The target was a J domain-containing protein from Dentipellis sp. KUC8613.

Target sequence: MYDTLWAYISGSSLKFNMIGWPIAIGAEGPEELTHSAIQSFVLDSRYAEGKTDRERLREAIKMWHPDKFNQRLAGRIDEEDRIMVKDGVDAVSQVLNNLLTTPGGSP

Starting nanobody, numbered sequentially along the chain: QVQLQESGGGLVQAGGSLRLSCAASGGISDIFLMAWFRQAPGKAREFAAGIVVTLPLGDYEDSVKGRFTISRDNAKNTMYLQMNSLKPEDTAVYYCAASEDDDIGRLRRQGAYDYWGKGTQVTVSS

Co-folded model of the target and the binder:
């Protein structure tokens, strides 16, 4: 017998709003995963812990890389939410890469 | 490497509450599974609660379900265990553990975890 998390994982029943998206408030759809929301969360200076913005962005990129996310979780996503979750992961990844590679944040 | 530091343990009367914290630092970008294990006097270390880093959902051993809540603050890289309605049976050393293992099915398995804290004592008096 499994508890609540395992039931969701086993049944491929994870919903979009169950993902811990890198924004301060939970998201109900990909449109809430904006450049400013992700930037504010990931680069919040209160939680830098001695890391540079670049270091934090690289860590976030690894965590949210579509290939890694898909390997770990895609098969667990509720069928109704699969496209929406994919769109969310793609949006997060694109924002993070943009933040890392913009001229003001040179590589 | 990854370093884990527990805090929040102590002595509490039955029916009371404690909140344990586990701060993670170092090369944490690949950590996927995190958990609390506990070891009561004279017993083997056992799973208490676990969480997947990108999911705010917890998994719990049956004896703590409904009383303990695991959570994680991704901004602080800190995992919490809120322990309510504590019983003398909850007396144990509580260990924070973390793993890079991609297999969620191993969340409850002690052998899946490569990084461990030193433990924090929780004592529940009757």

Every structure and binding effect described here was predicted by computation, and none was measured.

## Trial 1: positions 53 and 54

Under p.Val53Lys + p.Thr54Gln, predicted affinity for the target went down. In the parent, here the starting design, both CDR2 residues lay against target Met63. Thr54 also touched target Trp64 and shared a backbone hydrogen bond with Gly20. The variant could not be placed reliably on the target. Charged or amide side chains may have suited this nonpolar patch poorly, although either substitution could have been responsible.

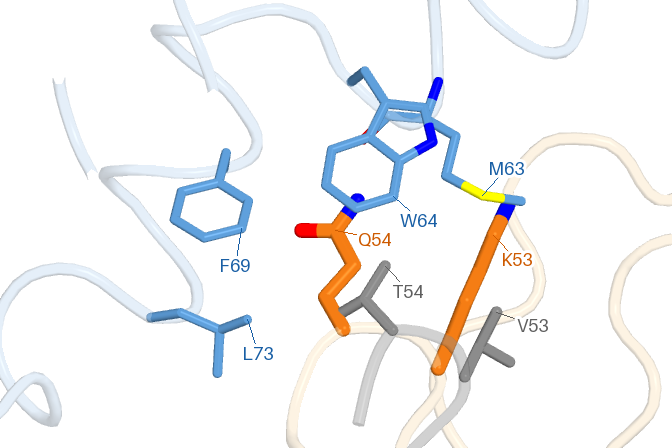
Substitutions p.Val53Lys + p.Thr54Gln are laid onto the parent's pose near Met63, Trp64, Phe69 and Leu73, with old side chains gray, new ones orange and target residues blue. In every panel, a dashed line is a polar contact in that particular model; the discussion ignores those that don't recur across predictions.

## Trial 2: positions 55 and 100

The pair p.Leu55Asn + p.Glu100Asp was worth a look, because it impaired predicted binding. Binder Leu55 had nestled among target Leu14, Ile19 and Leu73, while the backbone of Glu100, in CDR3, hydrogen-bonded to target Arg72. No dependable complex emerged. Placing an amide among aliphatic side chains was a plausible cost, but it could not be separated from the shortening of residue 100.

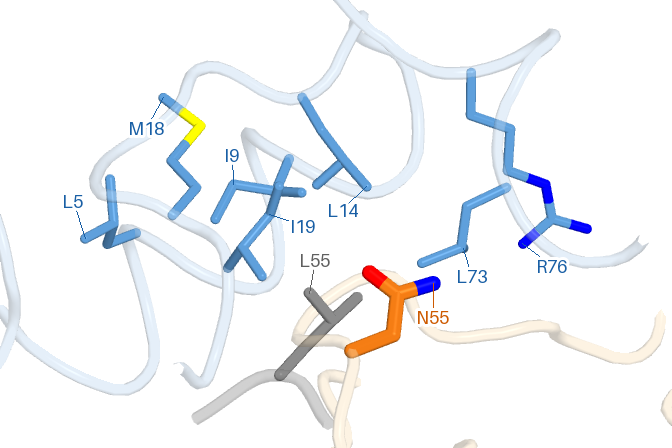
Substitution p.Leu55Asn is shown with target Ile9, Leu14, Ile19 and Leu73.

## Trial 3: position 56

The thing to know about p.Pro56Arg was that it greatly strengthened the predicted interaction. Binder Pro56 had simply rested on target Met18 and Ile19. Arginine kept those contacts, extended to Gly20, hydrogen-bonded to the backbone of Asn17 and paired its own backbone with that of Met18. Proline lacks a backbone NH and restricts the chain, so replacing it probably let CDR2 bond to this stretch of target main chain. Although binder Val53 lost touch with target Met63, the variant became the parent.

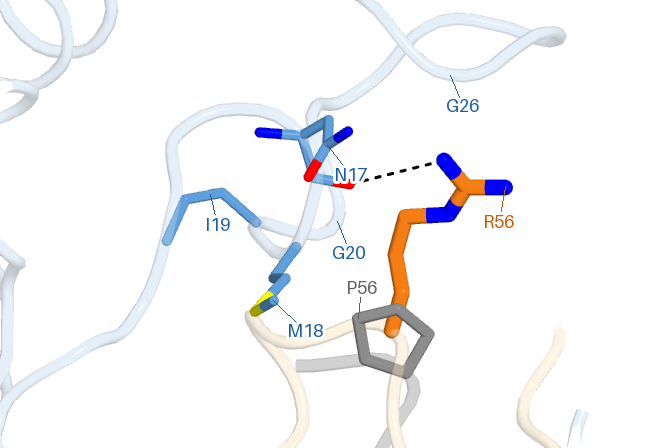
Substitution p.Pro56Arg is shown with target Asn17, Met18, Ile19 and Gly20.

## Trial 4: position 57

The CDR2 substitution p.Leu57Asp left predicted binding about as it was. Leucine had covered target Leu5, Tyr8 and Met18, whereas aspartate only grazed Leu5, and binder Arg56 slipped off target Ile19 and Gly20. Meanwhile, binder Asp103 gained a salt bridge to target Arg76, and Ile104 reached target Leu73. These CDR3 gains may have offset the losses, or the leucine may have contributed little. The parent was retained.

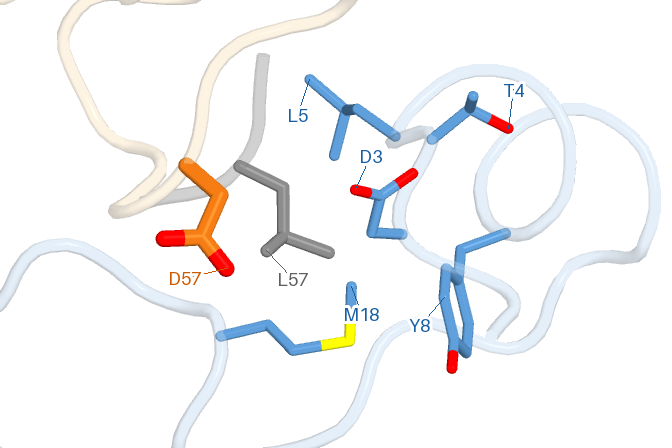
Substitution p.Leu57Asp is shown with target Leu5, Tyr8 and Met18.

## Trial 5: position 54

As a variant of the parent, p.Thr54Lys was predicted to be a far weaker binder. Threonine's contacts with target Gly20, Met63 and Trp64 gave way to an uncertain binding arrangement. Since the substitution stood alone, the loss belonged to this position. A charged amine is costly to strip of water, and the methionine and tryptophan presumably offered too little in return.

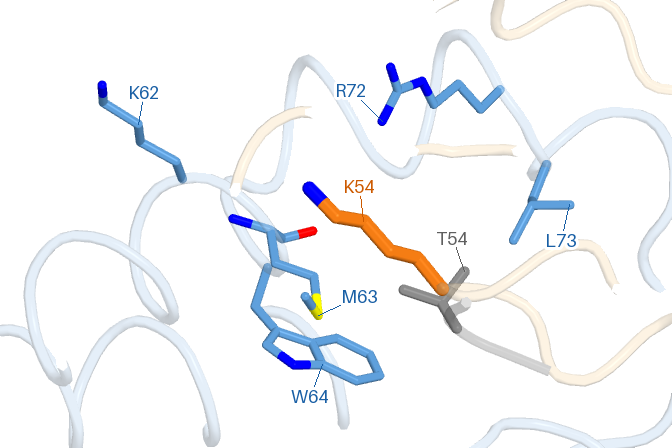
Substitution p.Thr54Lys is laid onto the parent's pose near target Lys62, Met63, Trp64 and Leu73.

## Trial 6: position 54

Under p.Thr54Asp, computed affinity fell sharply. Aspartate is close to threonine in size, yet it too yielded no credible placement on the target. With a long positive and a short negative side chain both disfavored, the likeliest explanation was that the site beside target Met63 and Trp64 tolerated charge of neither sign.

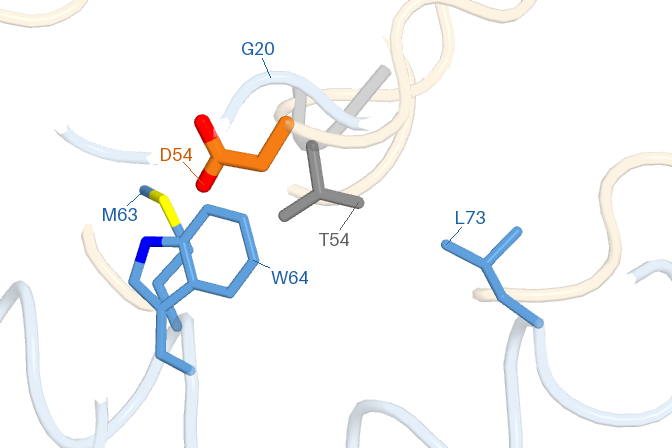
Substitution p.Thr54Asp is laid onto the parent's pose near target Gly20, Met63, Trp64 and Leu73.

## Trial 7: position 32

The substitution p.Phe32Asp merited attention, because it severely impaired predicted binding. The ring of binder Phe32, in CDR1, had lain against target Arg72 and Leu73. Aspartate might in principle have paired with the arginine, but the variant found no well-defined position on the target. Arginine also offers a flat guanidinium group and a hydrocarbon stem, and covering these and the adjacent leucine apparently mattered more than matching the charge.

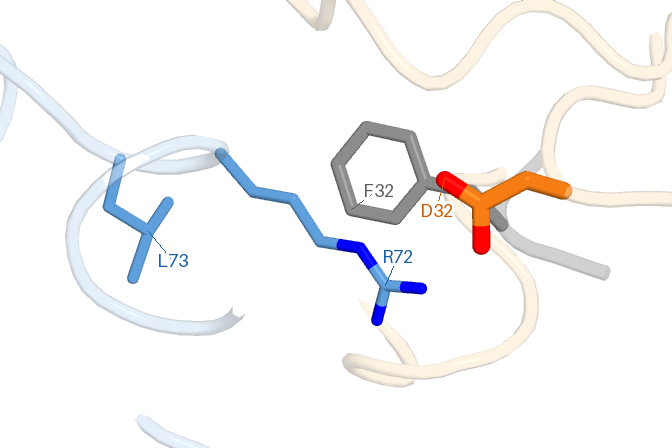
Substitution p.Phe32Asp is shown with target Arg72 and Leu73.

## Trial 8: position 104

The main point about p.Ile104Tyr was that it weakened the predicted interaction. Isoleucine in CDR3 had touched target Ile9. Tyrosine instead met target Tyr8, Leu73 and Arg76, hydrogen-bonding to the last. Smaller shifts spread across the interface, including the separation of binder Leu55 from target Leu73 and of binder Asn74 from target Phe41. The ring may have competed with Leu55 for the same surface, so that its new contacts came at the expense of better ones.

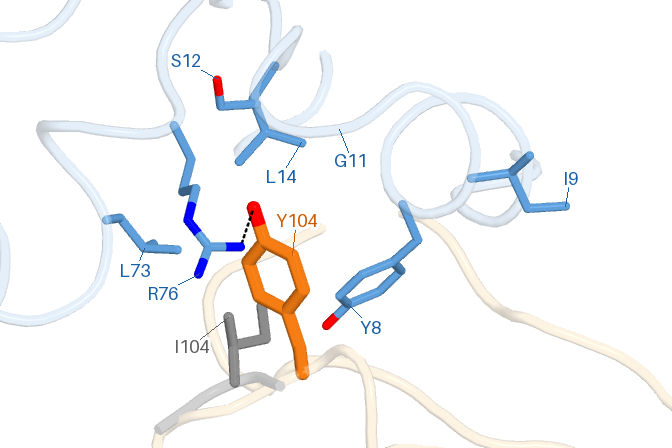
Substitution p.Ile104Tyr is shown with target Tyr8, Ile9, Leu73 and Arg76.

## Trial 9: positions 55 and 57

The paired CDR2 substitutions p.Leu55Tyr + p.Leu57Trp greatly weakened predicted binding. Binder Leu55 had fitted against target Leu14, Ile19 and Leu73, and Leu57 against Leu5, Tyr8 and Met18. With both enlarged, the modelled complex was too uncertain to interpret. Rigid rings may have crowded surfaces that suited leucine, though the trial did not show which ring was the obstacle.

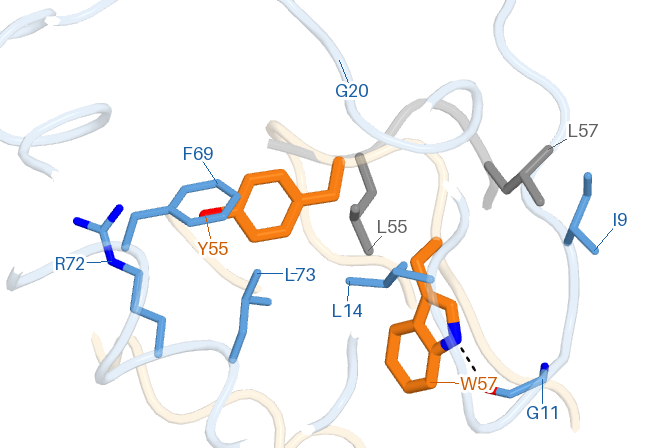
Substitutions p.Leu55Tyr + p.Leu57Trp are shown with target Ile9, Leu14, Phe69 and Leu73.

## Trial 10: positions 55 and 58

Relative to the parent, p.Leu55Trp + p.Gly58Ile was a much weaker binder in the prediction. Binder Gly58 had formed a backbone hydrogen bond with target Leu5, an approach that a branched side chain could obstruct. Tryptophan could equally have overfilled the space occupied by binder Leu55. No trustworthy complex was obtained to distinguish these possibilities.

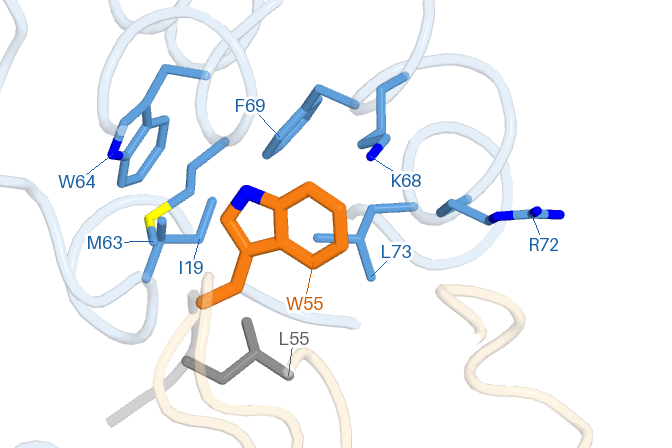
Substitution p.Leu55Trp is shown with target Ile19, Trp64, Phe69 and Leu73.

## Trial 11: position 56

Under p.Arg56Lys, predicted affinity held roughly steady. Lysine reproduced arginine's hydrogen bonds to the backbone of target Asn17 and Met18, along with its packing from Met18 to Gly20. Binder Asn74 also gained a hydrogen bond to the target's Gly20 backbone. The guanidinium group thus seemed dispensable, provided that a long hydrogen-bond donor and an ordinary backbone remained. Arginine stayed in the parent.

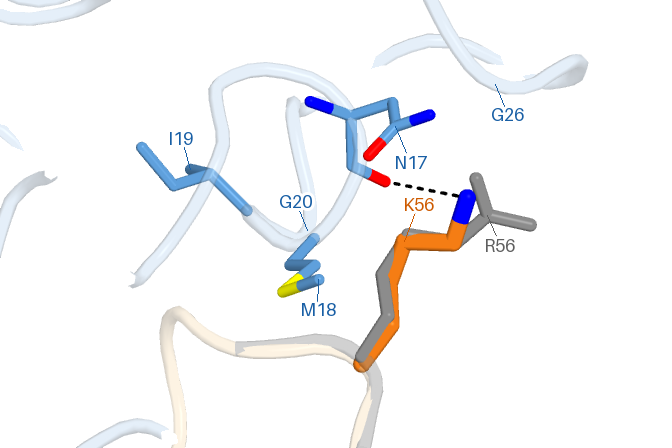
Substitution p.Arg56Lys is shown with target Asn17, Met18, Ile19 and Gly20.

## Trial 12: positions 54 and 55

The combination p.Thr54Asn + p.Leu55Trp deserved a look, because it badly impaired computed binding. Together, the original residues had spanned the nonpolar surface formed by target Leu14, Ile19, Met63, Trp64 and Leu73. The variant's placement remained unresolved. Added polarity at 54 and added bulk at 55 both echoed earlier losses, and either might have sufficed.

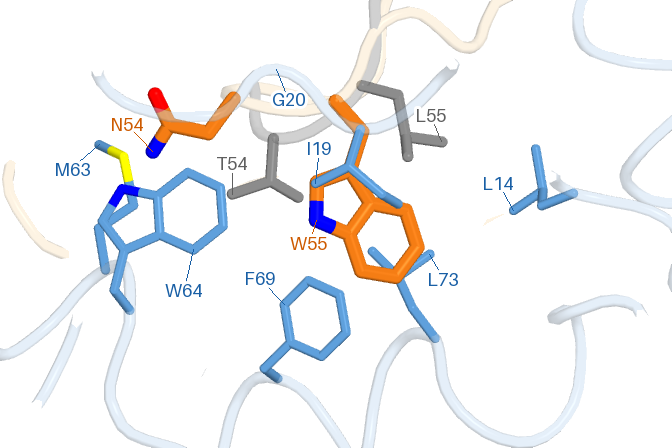
Substitutions p.Thr54Asn + p.Leu55Trp are laid onto the parent's pose near target Leu14, Ile19, Met63, Trp64 and Leu73.

## Trial 13: positions 29 and 54

The thing to note about p.Ser29Ala + p.Thr54Met was that it strengthened the predicted interaction. Alanine in CDR1 lay against target Glu59 and Lys62, as serine had. Methionine preserved the backbone bond to target Gly20 and the contacts with Met63 and Trp64, and it also reached Phe69. A flexible, nonpolar chain plausibly filled a recess that had disfavored charged and amide groups. The new contact pointed toward methionine, but neither substitution was tested alone, and both were carried into the new parent.

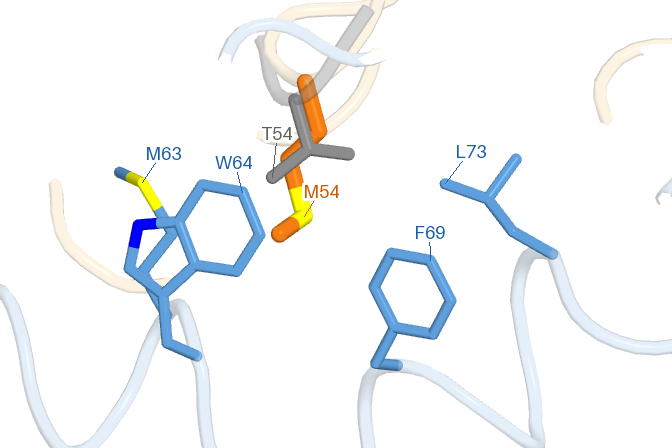
Substitution p.Thr54Met is shown with target Met63, Trp64, Phe69 and Leu73.

## Trial 14: positions 58 and 100

The CDR2 and CDR3 substitutions p.Gly58Ser + p.Glu100Asp greatly reduced predicted binding. Serine lost glycine's backbone bond to target Leu5 and made no lasting contact, while aspartate merely brushed target Arg72, to which the Glu100 backbone had bonded. Binder Val52 also left target Leu5, Arg56 left Gly20, and Asp102 lost its hydrogen bond to Gln71. A new contact between binder Ile104 and target Arg76 did not compensate. Even a small side chain at 58 may have disturbed the loop, but a role for Asp100 could not be excluded.

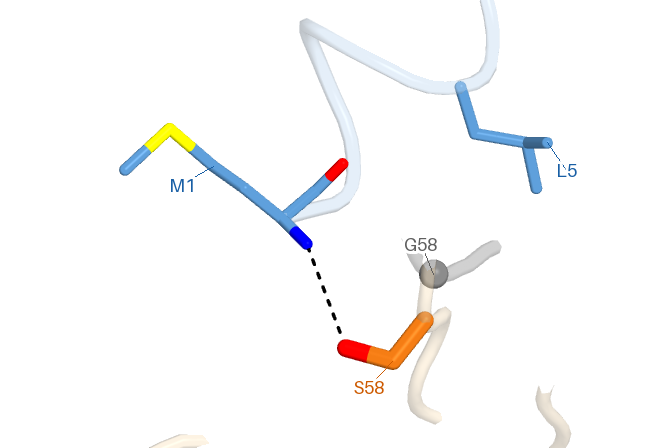
Substitution p.Gly58Ser is shown with target Met1 and Leu5.

## Trial 15: position 52

As a variant of the parent, p.Val52Pro was a stronger predicted binder. Proline touched target Leu5 just as valine had, and the differences lay elsewhere. Binder Val53 returned to target Met63, Arg56 regained a hydrogen bond to the Asn17 backbone that the parent lacked, and Asp102 formed a salt bridge with target Lys68. Binder Glu100 gave up its bond to target Arg72. Proline may have held CDR2 in a favorable shape, at a position where no backbone bond to the target was at stake. This variant became the parent.

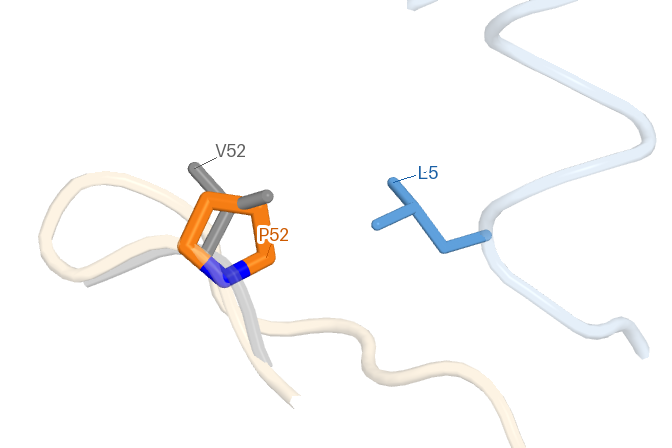
Substitution p.Val52Pro is shown with target Leu5.

## Trial 16: position 32

Under p.Phe32Ala, predicted affinity dropped steeply. Alanine scarcely reached target Arg72 and no longer met Leu73. The backbone bonds from binder Asp30 to target Arg72 and from binder Gly58 to target Leu5 disappeared too. Because alanine introduced no charge, losing the ring was evidently costly in itself, which suggested that Phe32 helped seat the neighboring loops.

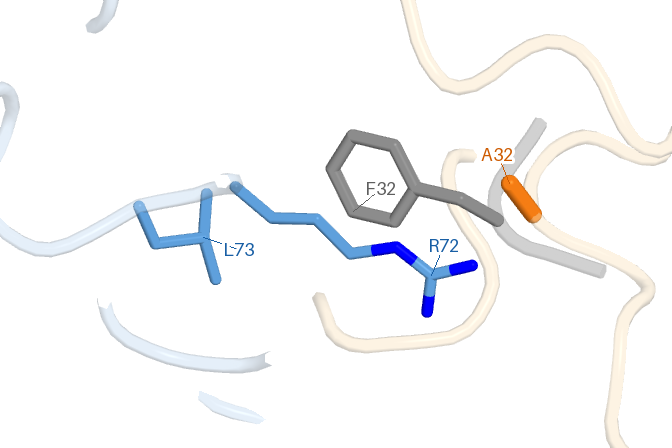
Substitution p.Phe32Ala is shown with target Arg72 and Leu73.

## Trial 17: position 30

The substitution p.Asp30Leu was worth a look, because it hardly moved predicted binding. Binder Asp30 had formed a salt bridge with target Lys62 and a backbone hydrogen bond to Arg72. Leucine kept only the latter, while binder Glu100 recovered its own bond to that arginine. The salt bridge was either worth little or offset by this recovery. The parent was kept.

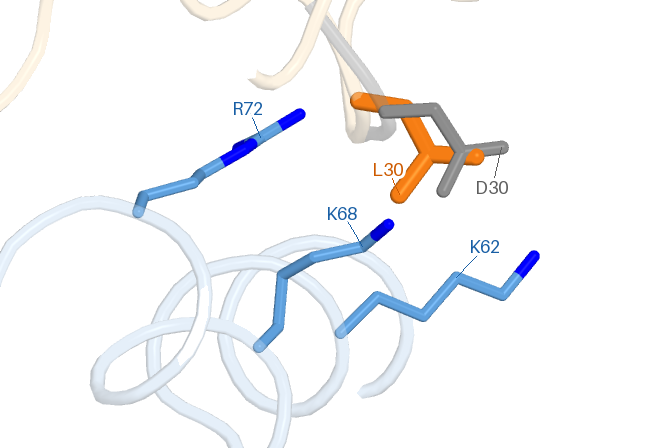
Substitution p.Asp30Leu is shown with target Lys62, Lys68 and Arg72.

## The final design

The best design carried p.Ser29Ala + p.Val52Pro + p.Thr54Met + p.Pro56Arg. It was predicted to bind far better than the starting nanobody, with a confidently modelled interface.

Final sequence: QVQLQESGGGLVQAGGSLRLSCAASGGIADIFLMAWFRQAPGKAREFAAGIPVMLRLGDYEDSVKGRFTISRDNAKNTMYLQMNSLKPEDTAVYYCAASEDDDIGRLRRQGAYDYWGKGTQVTVSS

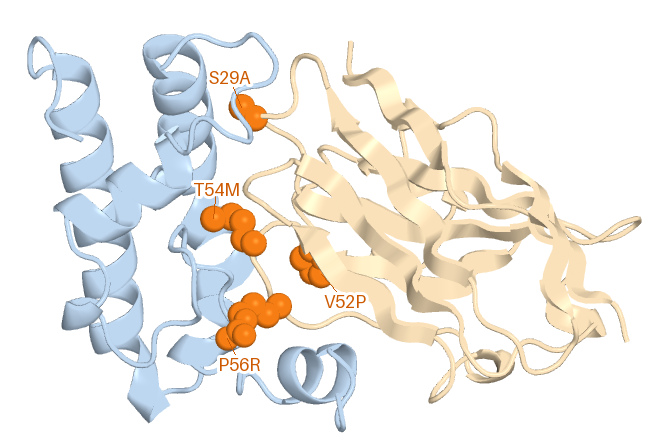
The whole final complex is shown with the target pale blue, the binder pale orange and side chains that differ from the start as orange spheres.

## What the target wanted

The predictions favored an interface built on CDR2, supported by Phe32 against target Arg72 and Leu73. Binder position 54 was best served by an uncharged side chain, with methionine reaching target Met63, Trp64 and Phe69. Position 56 suited arginine or lysine bonding to the target backbone at Asn17 and Met18, whereas proline was advantageous at 52. Leu55 and Gly58 were best retained, although they were only ever replaced alongside other residues.

Binder positions 30 and 57 were more forgiving. Framework residues 74 to 76 lay against target Phe41 and Tyr47, and Asp102 paired with target Lys68 and Arg72, but none was varied. The predictions argued against charge at 54, loss of the ring at 32 and tyrosine at 104 and, less directly, against amides at 54 or 55, aromatic bulk at 55 and any side chain at 58.